Nanobody mutations against the toxin RelE

The target is the addiction module toxin RelE from Bacillota.

Target sequence: MNRVDHQYFFDVDLPRIEGEFGDDMVFDEFLDCLDKAVHEIMKDPANEGASLTRPPLAPTYRKKKFHSMRRPPQGKKADMRLVYRCDIATNTLYVFGVGKRQPYKVDDIYEILNPRTPI

Starting nanobody, numbered sequentially along the chain: QWQLVESGGGLVQAGGSLRLSCTASGFTSSPNIVGWYRQTAGNEREWVAFIVGNYFINYADSVKGRFTISRDNAKNTVYLQMNSLKPEDTAVYYCAAKRSLRDPYSHWGQGTPVTVSS

Structure prediction before any mutation:
Amino acid sequence: MNRVDHQYFFDVDLPRIEGEFGDDMVFDEFLDCLDKAVHEIMKDPANEGASLTRPPLAPTYRKKKFHSMRRPPQGKKADMRLVYRCDIATNTLYVFGVGKRQPYKVDDIYEILNPRTPI
Amino acid sequence: QWQLVESGGGLVQAGGSLRLSCTASGFTSSPNIVGWYRQTAGNEREWVAFIVGNYFINYADSVKGRFTISRDNAKNTVYLQMNSLKPEDTAVYYCAAKRSLRDPYSHWGQGTPVTVSS
């Protein structure tokens, strides 16, 4: 499956998340978890993730929930969202963005992604 | 302290292929931030590609579809597979590493020369 990442995924999202965690080992673990999430989507793009429900990201983009750590505390909800779309005609995964889910906060991932130029 | 060693450069005819390797010693972190740059005489180094983790990869437009970056974490090695080589790909190729996405690249190899003849 081909893959295309939004330029802000590397230029904005990953550096922001690195700064938010502040610890190289915590950030490295997050990268491992993110790699796994992307791999799971690429293996089964039709069934992975869920549709987004609110414009402007809906209906174009899907979300994949994942934990930023390999062994989260029992009962802890997934803190991260990977936002993407798949194009069946070109067999291509478009990675739109990644960030923390923080309802009602200005730095919530959906607040960051809503004004972002579509890919 | 990281030490980076490039290998796999040489002379190749246009349309040919080469695989460059960047082997690192002295760093244990996975995932790693590794990039490839190239330089011709009298010019600034030009970014070619980078890899973050195993799957977060980007390429300069001039090499997209022809070059592929990959890594083998067990060998601490990053590869640059260069296909459909053109004379304008002639350069000294450098790998570089950094600890943070927000930092400049701090560690550079000595470079491996690549010459593509027409």

Every structure and every statement about binding here comes from computation, with no experimental measurement behind it.

Q: What does L101Y/R102W, in the binder's CDR3 loop, do to the starting design?

A: It is predicted to weaken binding. Binder Leu101 originally rests against target Leu14, Pro15 and Phe27, while binder Arg102 forms a salt bridge with target Glu18. The variant cannot be placed reliably on the target, and neither mutation can be blamed alone.

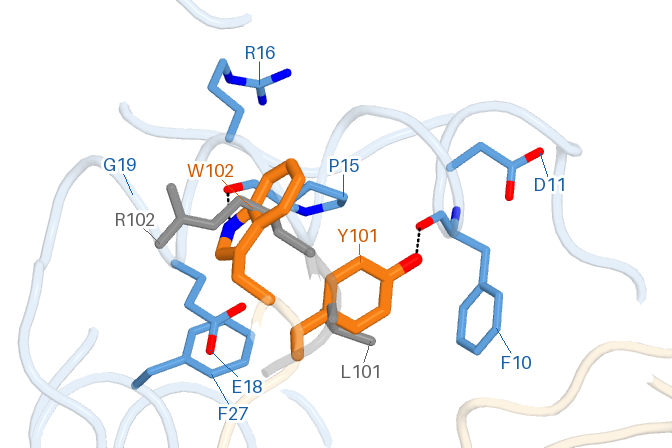
L101Y/R102W, with old side chains gray, new ones orange and target residues, including Pro15, Glu18 and Phe27, blue. Throughout, dashed lines are the polar contacts of just the one model drawn; some don't hold up in repeat predictions, and the text doesn't count them.

Q: How does L101V fare in the starting design?

A: This variant is a poorer predicted binder. The shorter valine may fill the hydrophobic patch less well in this background, but the modelled pose is too uncertain to tell.

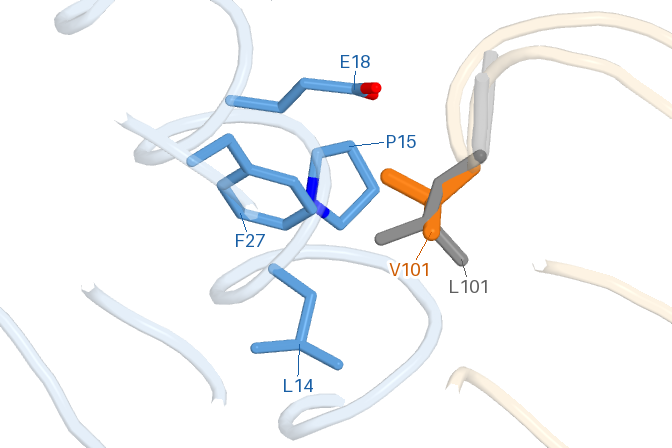
L101V beside target Leu14, Pro15, Glu18 and Phe27.

Q: What about S30R in CDR1?

A: It is predicted to be neutral and is not kept. Neither serine nor arginine holds a consistent contact with the target.

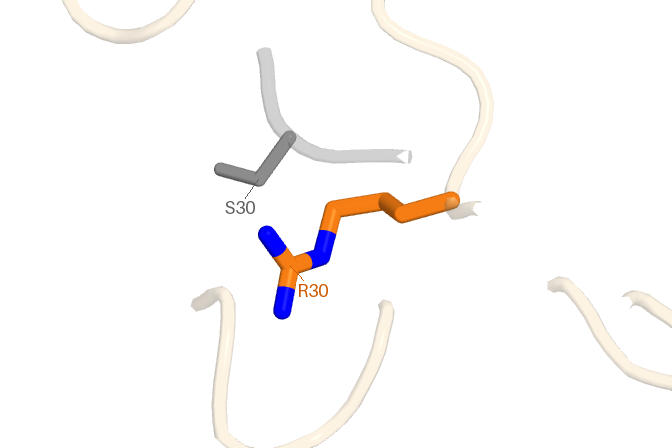
S30R, with the old binder overlaid on the new pose and no target residue close enough to draw.

Q: What does G53K in CDR2 do?

A: It is predicted to strengthen binding greatly, giving the best design so far. Glycine only grazes target Asp35, whereas lysine lies against target Leu31 and forms salt bridges with Asp28 and Asp32. Binder Tyr55 also gains a hydrogen bond to target Asp32. A long, positive side chain appears well suited to this acidic helix.

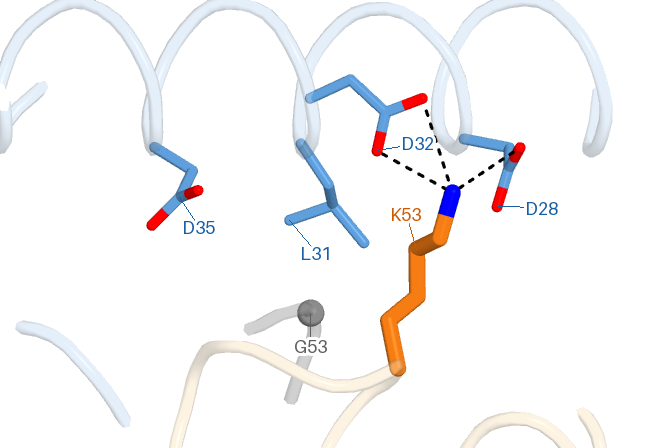
G53K beside target Asp28, Leu31, Asp32 and Asp35.

Q: With Lys53 in the binder, how does L101Y fare?

A: It is predicted to be strongly deleterious, so leucine stays. Tyrosine retains leucine's partners, but binder Arg102 loses its packing against target Pro15 and Gly19, and binder Asn32 loses a hydrogen bond to target Asp28. The bulky ring may displace its neighbors.

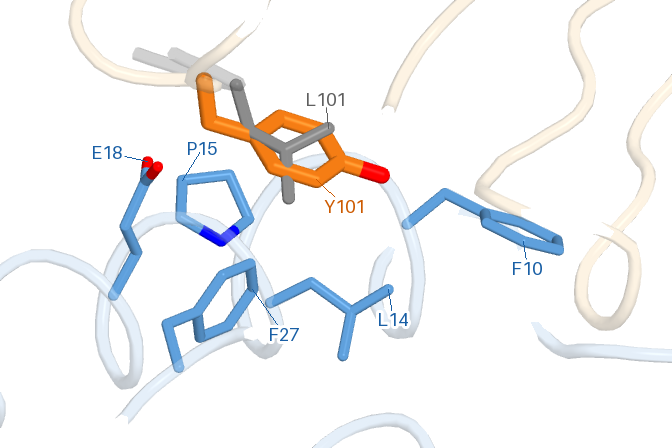
L101Y beside target Leu14, Pro15, Glu18 and Phe27.

Q: What comes of V52I in CDR2?

A: The variant is a far better predicted binder and becomes the best design so far. Valine brushes only target Leu31, while isoleucine also lightly reaches Phe10 and Leu14, and binder Tyr55 now settles against target Leu31. The extra carbon probably fills a hydrophobic gap, though these contacts are modest for so large a gain.

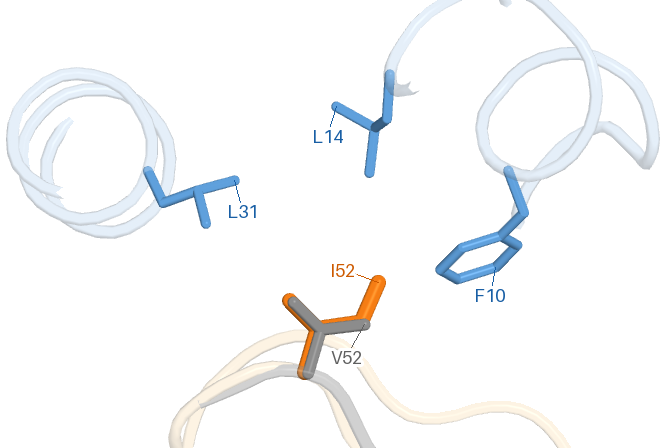
V52I beside target Phe10, Leu14 and Leu31.

Q: How does N58M in CDR2 compare?

A: It is predicted to weaken binding and is dropped. Both side chains lie against target Phe10, so the contacts do not explain the loss.

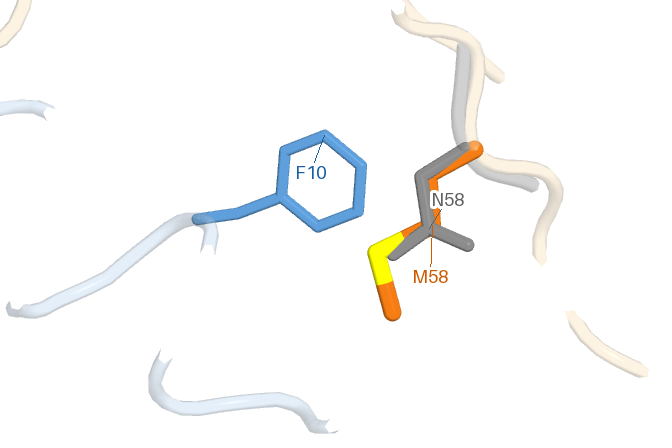
N58M beside target Phe10.

Q: What happens when K53R swaps one positive side chain for another?

A: The result is a much poorer predicted binder. Arginine keeps the salt bridges to target Asp28 and Asp32 and the packing against Leu31. The contacts offer no explanation, but charge alone seems insufficient here.

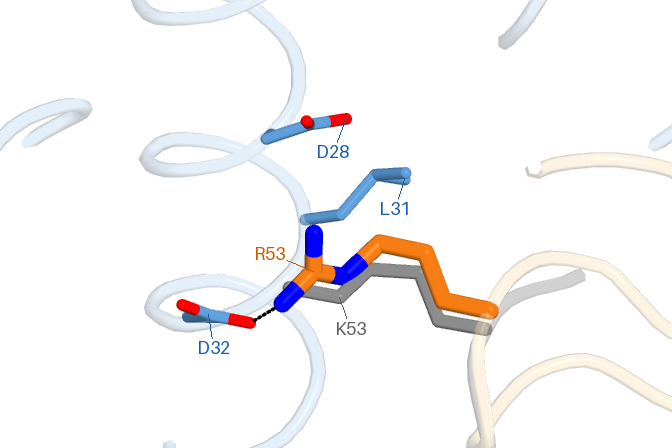
K53R beside target Asp28, Leu31 and Asp32.

Q: And the reverse swap in CDR3, R102K?

A: It is predicted to be deleterious. In the best design so far, binder Arg102 lies along target Pro15 and Gly19, while lysine merely skims Glu18. Arginine's broad guanidinium group may cover this helical surface better.

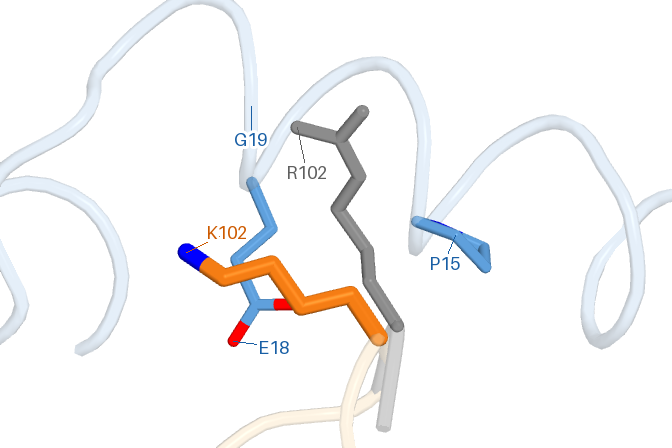
R102K beside target Pro15, Glu18 and Gly19.

Q: What does a small side chain do there, in R102S?

A: This mutation is also predicted to weaken binding. Serine gives up the same packing and makes only faint contact with target Glu18, again suggesting that arginine's reach and shape matter.

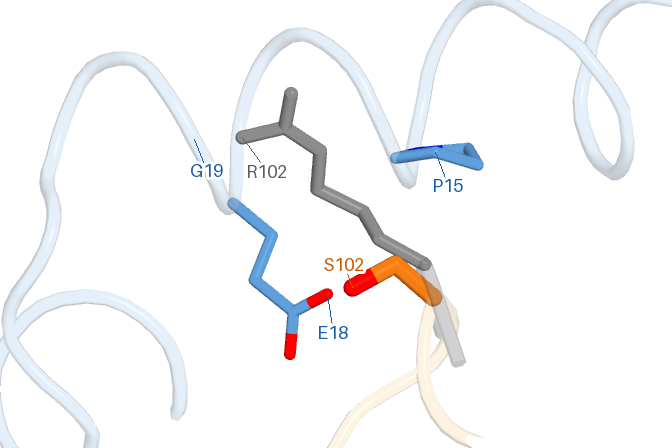
R102S beside target Pro15, Glu18 and Gly19.

Q: How does S100V in CDR3 fare?

A: It makes a poorer predicted binder. The serine hydroxyl hydrogen-bonds to target Glu18, which valine's side chain cannot do, and binder Tyr55 loses its packing against target Leu31. Binder Arg102 gains contacts with target Glu18, including a salt bridge, but these apparently do not compensate.

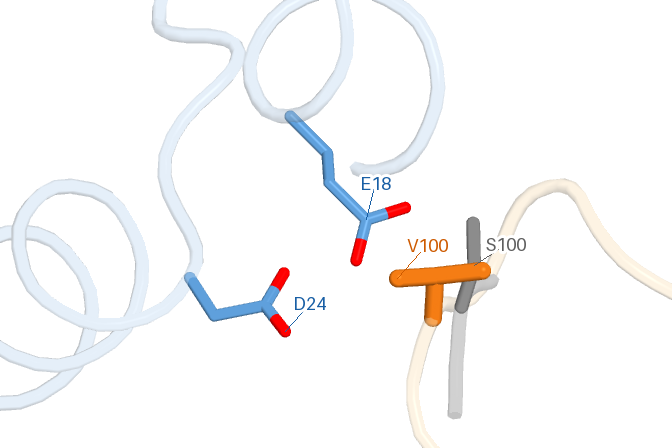
S100V beside target Glu18 and Asp24.

Q: What does adding a hydroxyl in CDR2, through F56Y, do?

A: It is predicted to weaken binding sharply. Both rings sit among target Phe9, Leu31, Leu34 and Asp35, and tyrosine adds hydrogen bonds to the backbone of Leu31 and Asp35. Burying a polar group in this largely hydrophobic pocket may cost more than those bonds return.

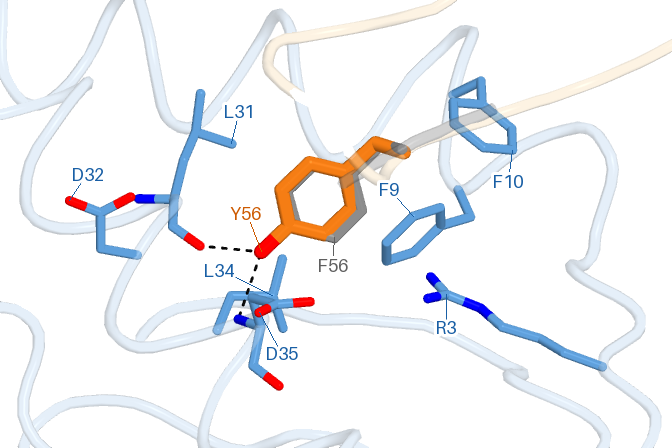
F56Y among target residues including Phe9, Leu31, Leu34 and Asp35.

Q: What about I33V in CDR1?

A: It is predicted to be deleterious. Neither residue steadily touches the target, but neighboring binder Asn32 loses its hydrogen bond to target Asp28. Isoleucine may therefore help position the loop.

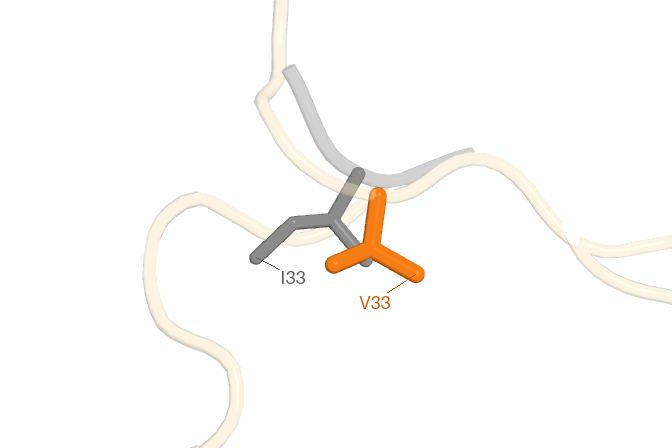
I33V, with no target residue close enough to draw.

Q: How does the same shortening fare in CDR2, as I57V?

A: It is predicted to be neutral and is not kept. Isoleucine only brushes target Asp5 and Phe10, and valine still brushes Phe10, so there seems little to lose.

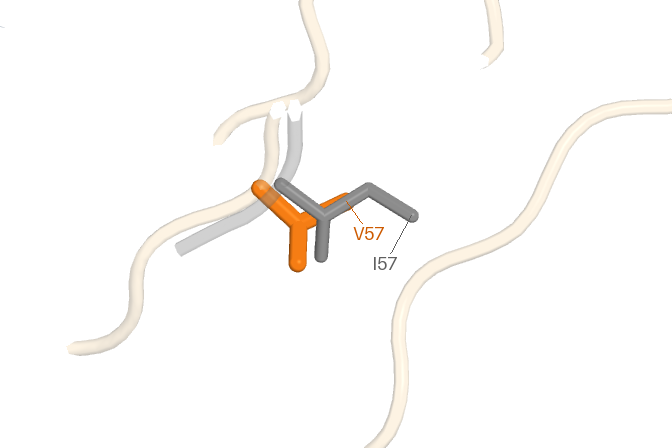
I57V, with no target residue within drawing range.

Q: What is the effect of K53N?

A: The variant is a far poorer predicted binder. Short, uncharged asparagine loses the salt bridges to target Asp28 and Asp32, and binder Tyr55 loses its hydrogen bond to the latter. Together with K53R, this suggests that the site needs both lysine's charge and its shape.

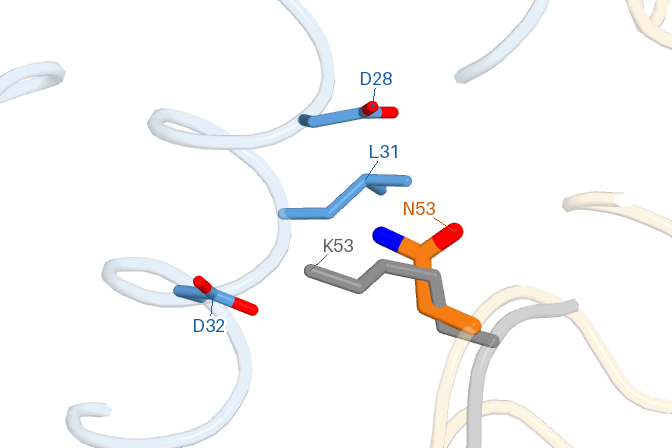
K53N beside target Asp28, Leu31 and Asp32.

Q: What does removing a CDR3 charge with R99L do?

A: Predicted binding is about unchanged, and arginine stays. Either residue only grazes target Glu18, so this charge appears to contribute little.

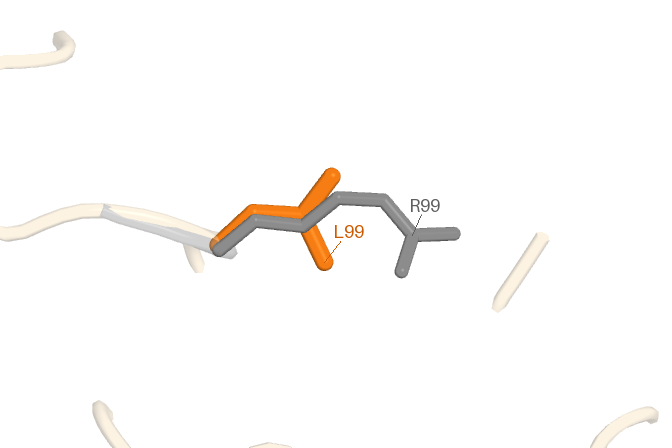
R99L, with no target residue near enough to show.

Q: How does N32L/I57A, spanning CDR1 and CDR2, fare?

A: The pair is predicted to be beneficial and gives the best design so far. Binder position 32 trades a hydrogen bond to target Asp28 for hydrophobic packing against Phe27, while binder Ala57 keeps the light contacts with target Asp5 and Phe10. Binder Ile52 also sits more closely against target Leu31, and binder Arg102 regains its salt bridge to target Glu18. The new leucine contact is a plausible cause, but neither mutation is tested alone.

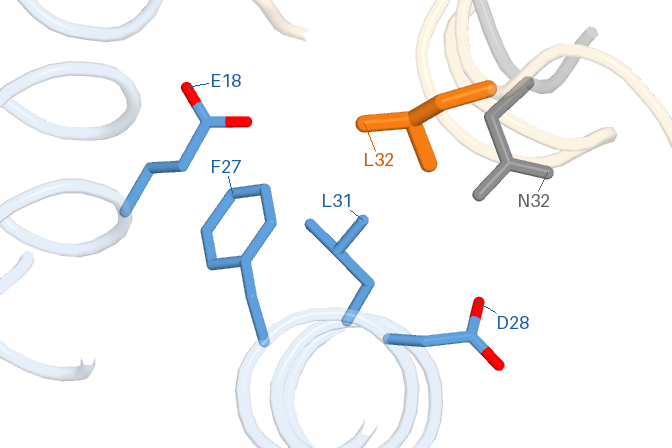
N32L beside target Glu18, Phe27, Asp28 and Leu31.

Q: What does L101V do in this new background?

A: Here it is predicted to be neutral, and leucine is retained. Valine loses target Leu14 but lies against Pro15, Glu18 and Phe27 and keeps the backbone hydrogen bond to Glu18. The mutations gathered since the start may let the interface tolerate a change that earlier set it back.

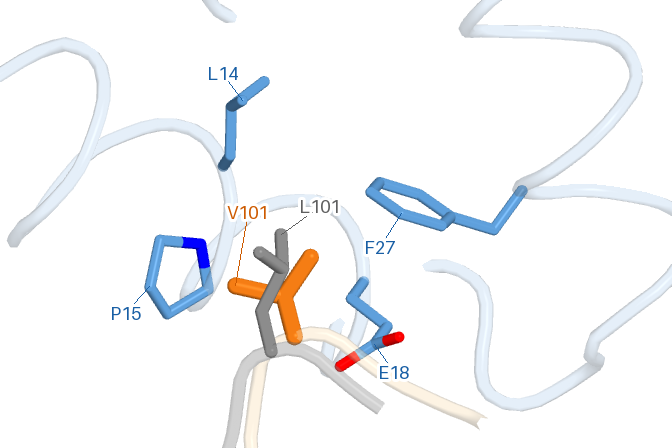
L101V beside target Leu14, Pro15, Glu18 and Phe27.

Q: What about S30P in CDR1?

A: It is predicted to leave binding about the same and is not kept. Like serine and arginine, proline finds no lasting target contact here.

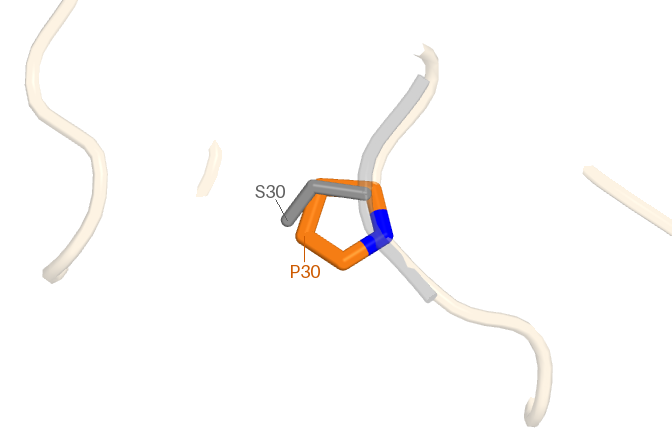
S30P, with no target residue close enough to draw.

The best design overall carries N32L/V52I/G53K/I57A. It is a far better predicted binder than the start, and its interface is modelled with confidence.

Final sequence: QWQLVESGGGLVQAGGSLRLSCTASGFTSSPLIVGWYRQTAGNEREWVAFIIKNYFANYADSVKGRFTISRDNAKNTVYLQMNSLKPEDTAVYYCAAKRSLRDPYSHWGQGTPVTVSS

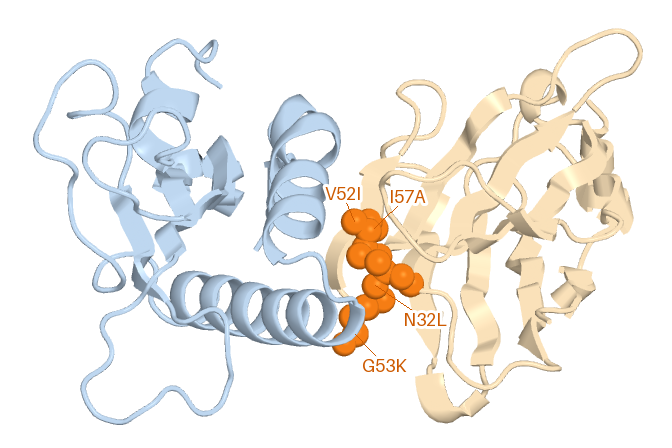
The final complex, with the target pale blue, the binder pale orange and side chains that differ from the start as orange spheres.

The predictions favor closely fitted hydrophobic side chains against this target's helices. Binder Phe56 occupies the pocket around target Phe9, Leu31 and Leu34, binder Ile52 spans target Phe10 and Leu31, and binder Phe50 and Asn58 also cover target Phe10. Binder Leu101 and Leu32, the latter tested only alongside Ala57, meet target Phe27.

Around this core, they favor specific partners for the target's acidic residues: binder Lys53 for target Asp28 and Asp32, supported by binder Tyr55, and binder Ser100 and Arg102 for target Glu18. Binder positions 30, 57 and 99 tolerate the changes tried. The predictions disfavor tyrosine at binder position 56 or 101, valine at 33 or 100, methionine at 58, and the replacements tried for Lys53 and Arg102, even those that preserve the charge.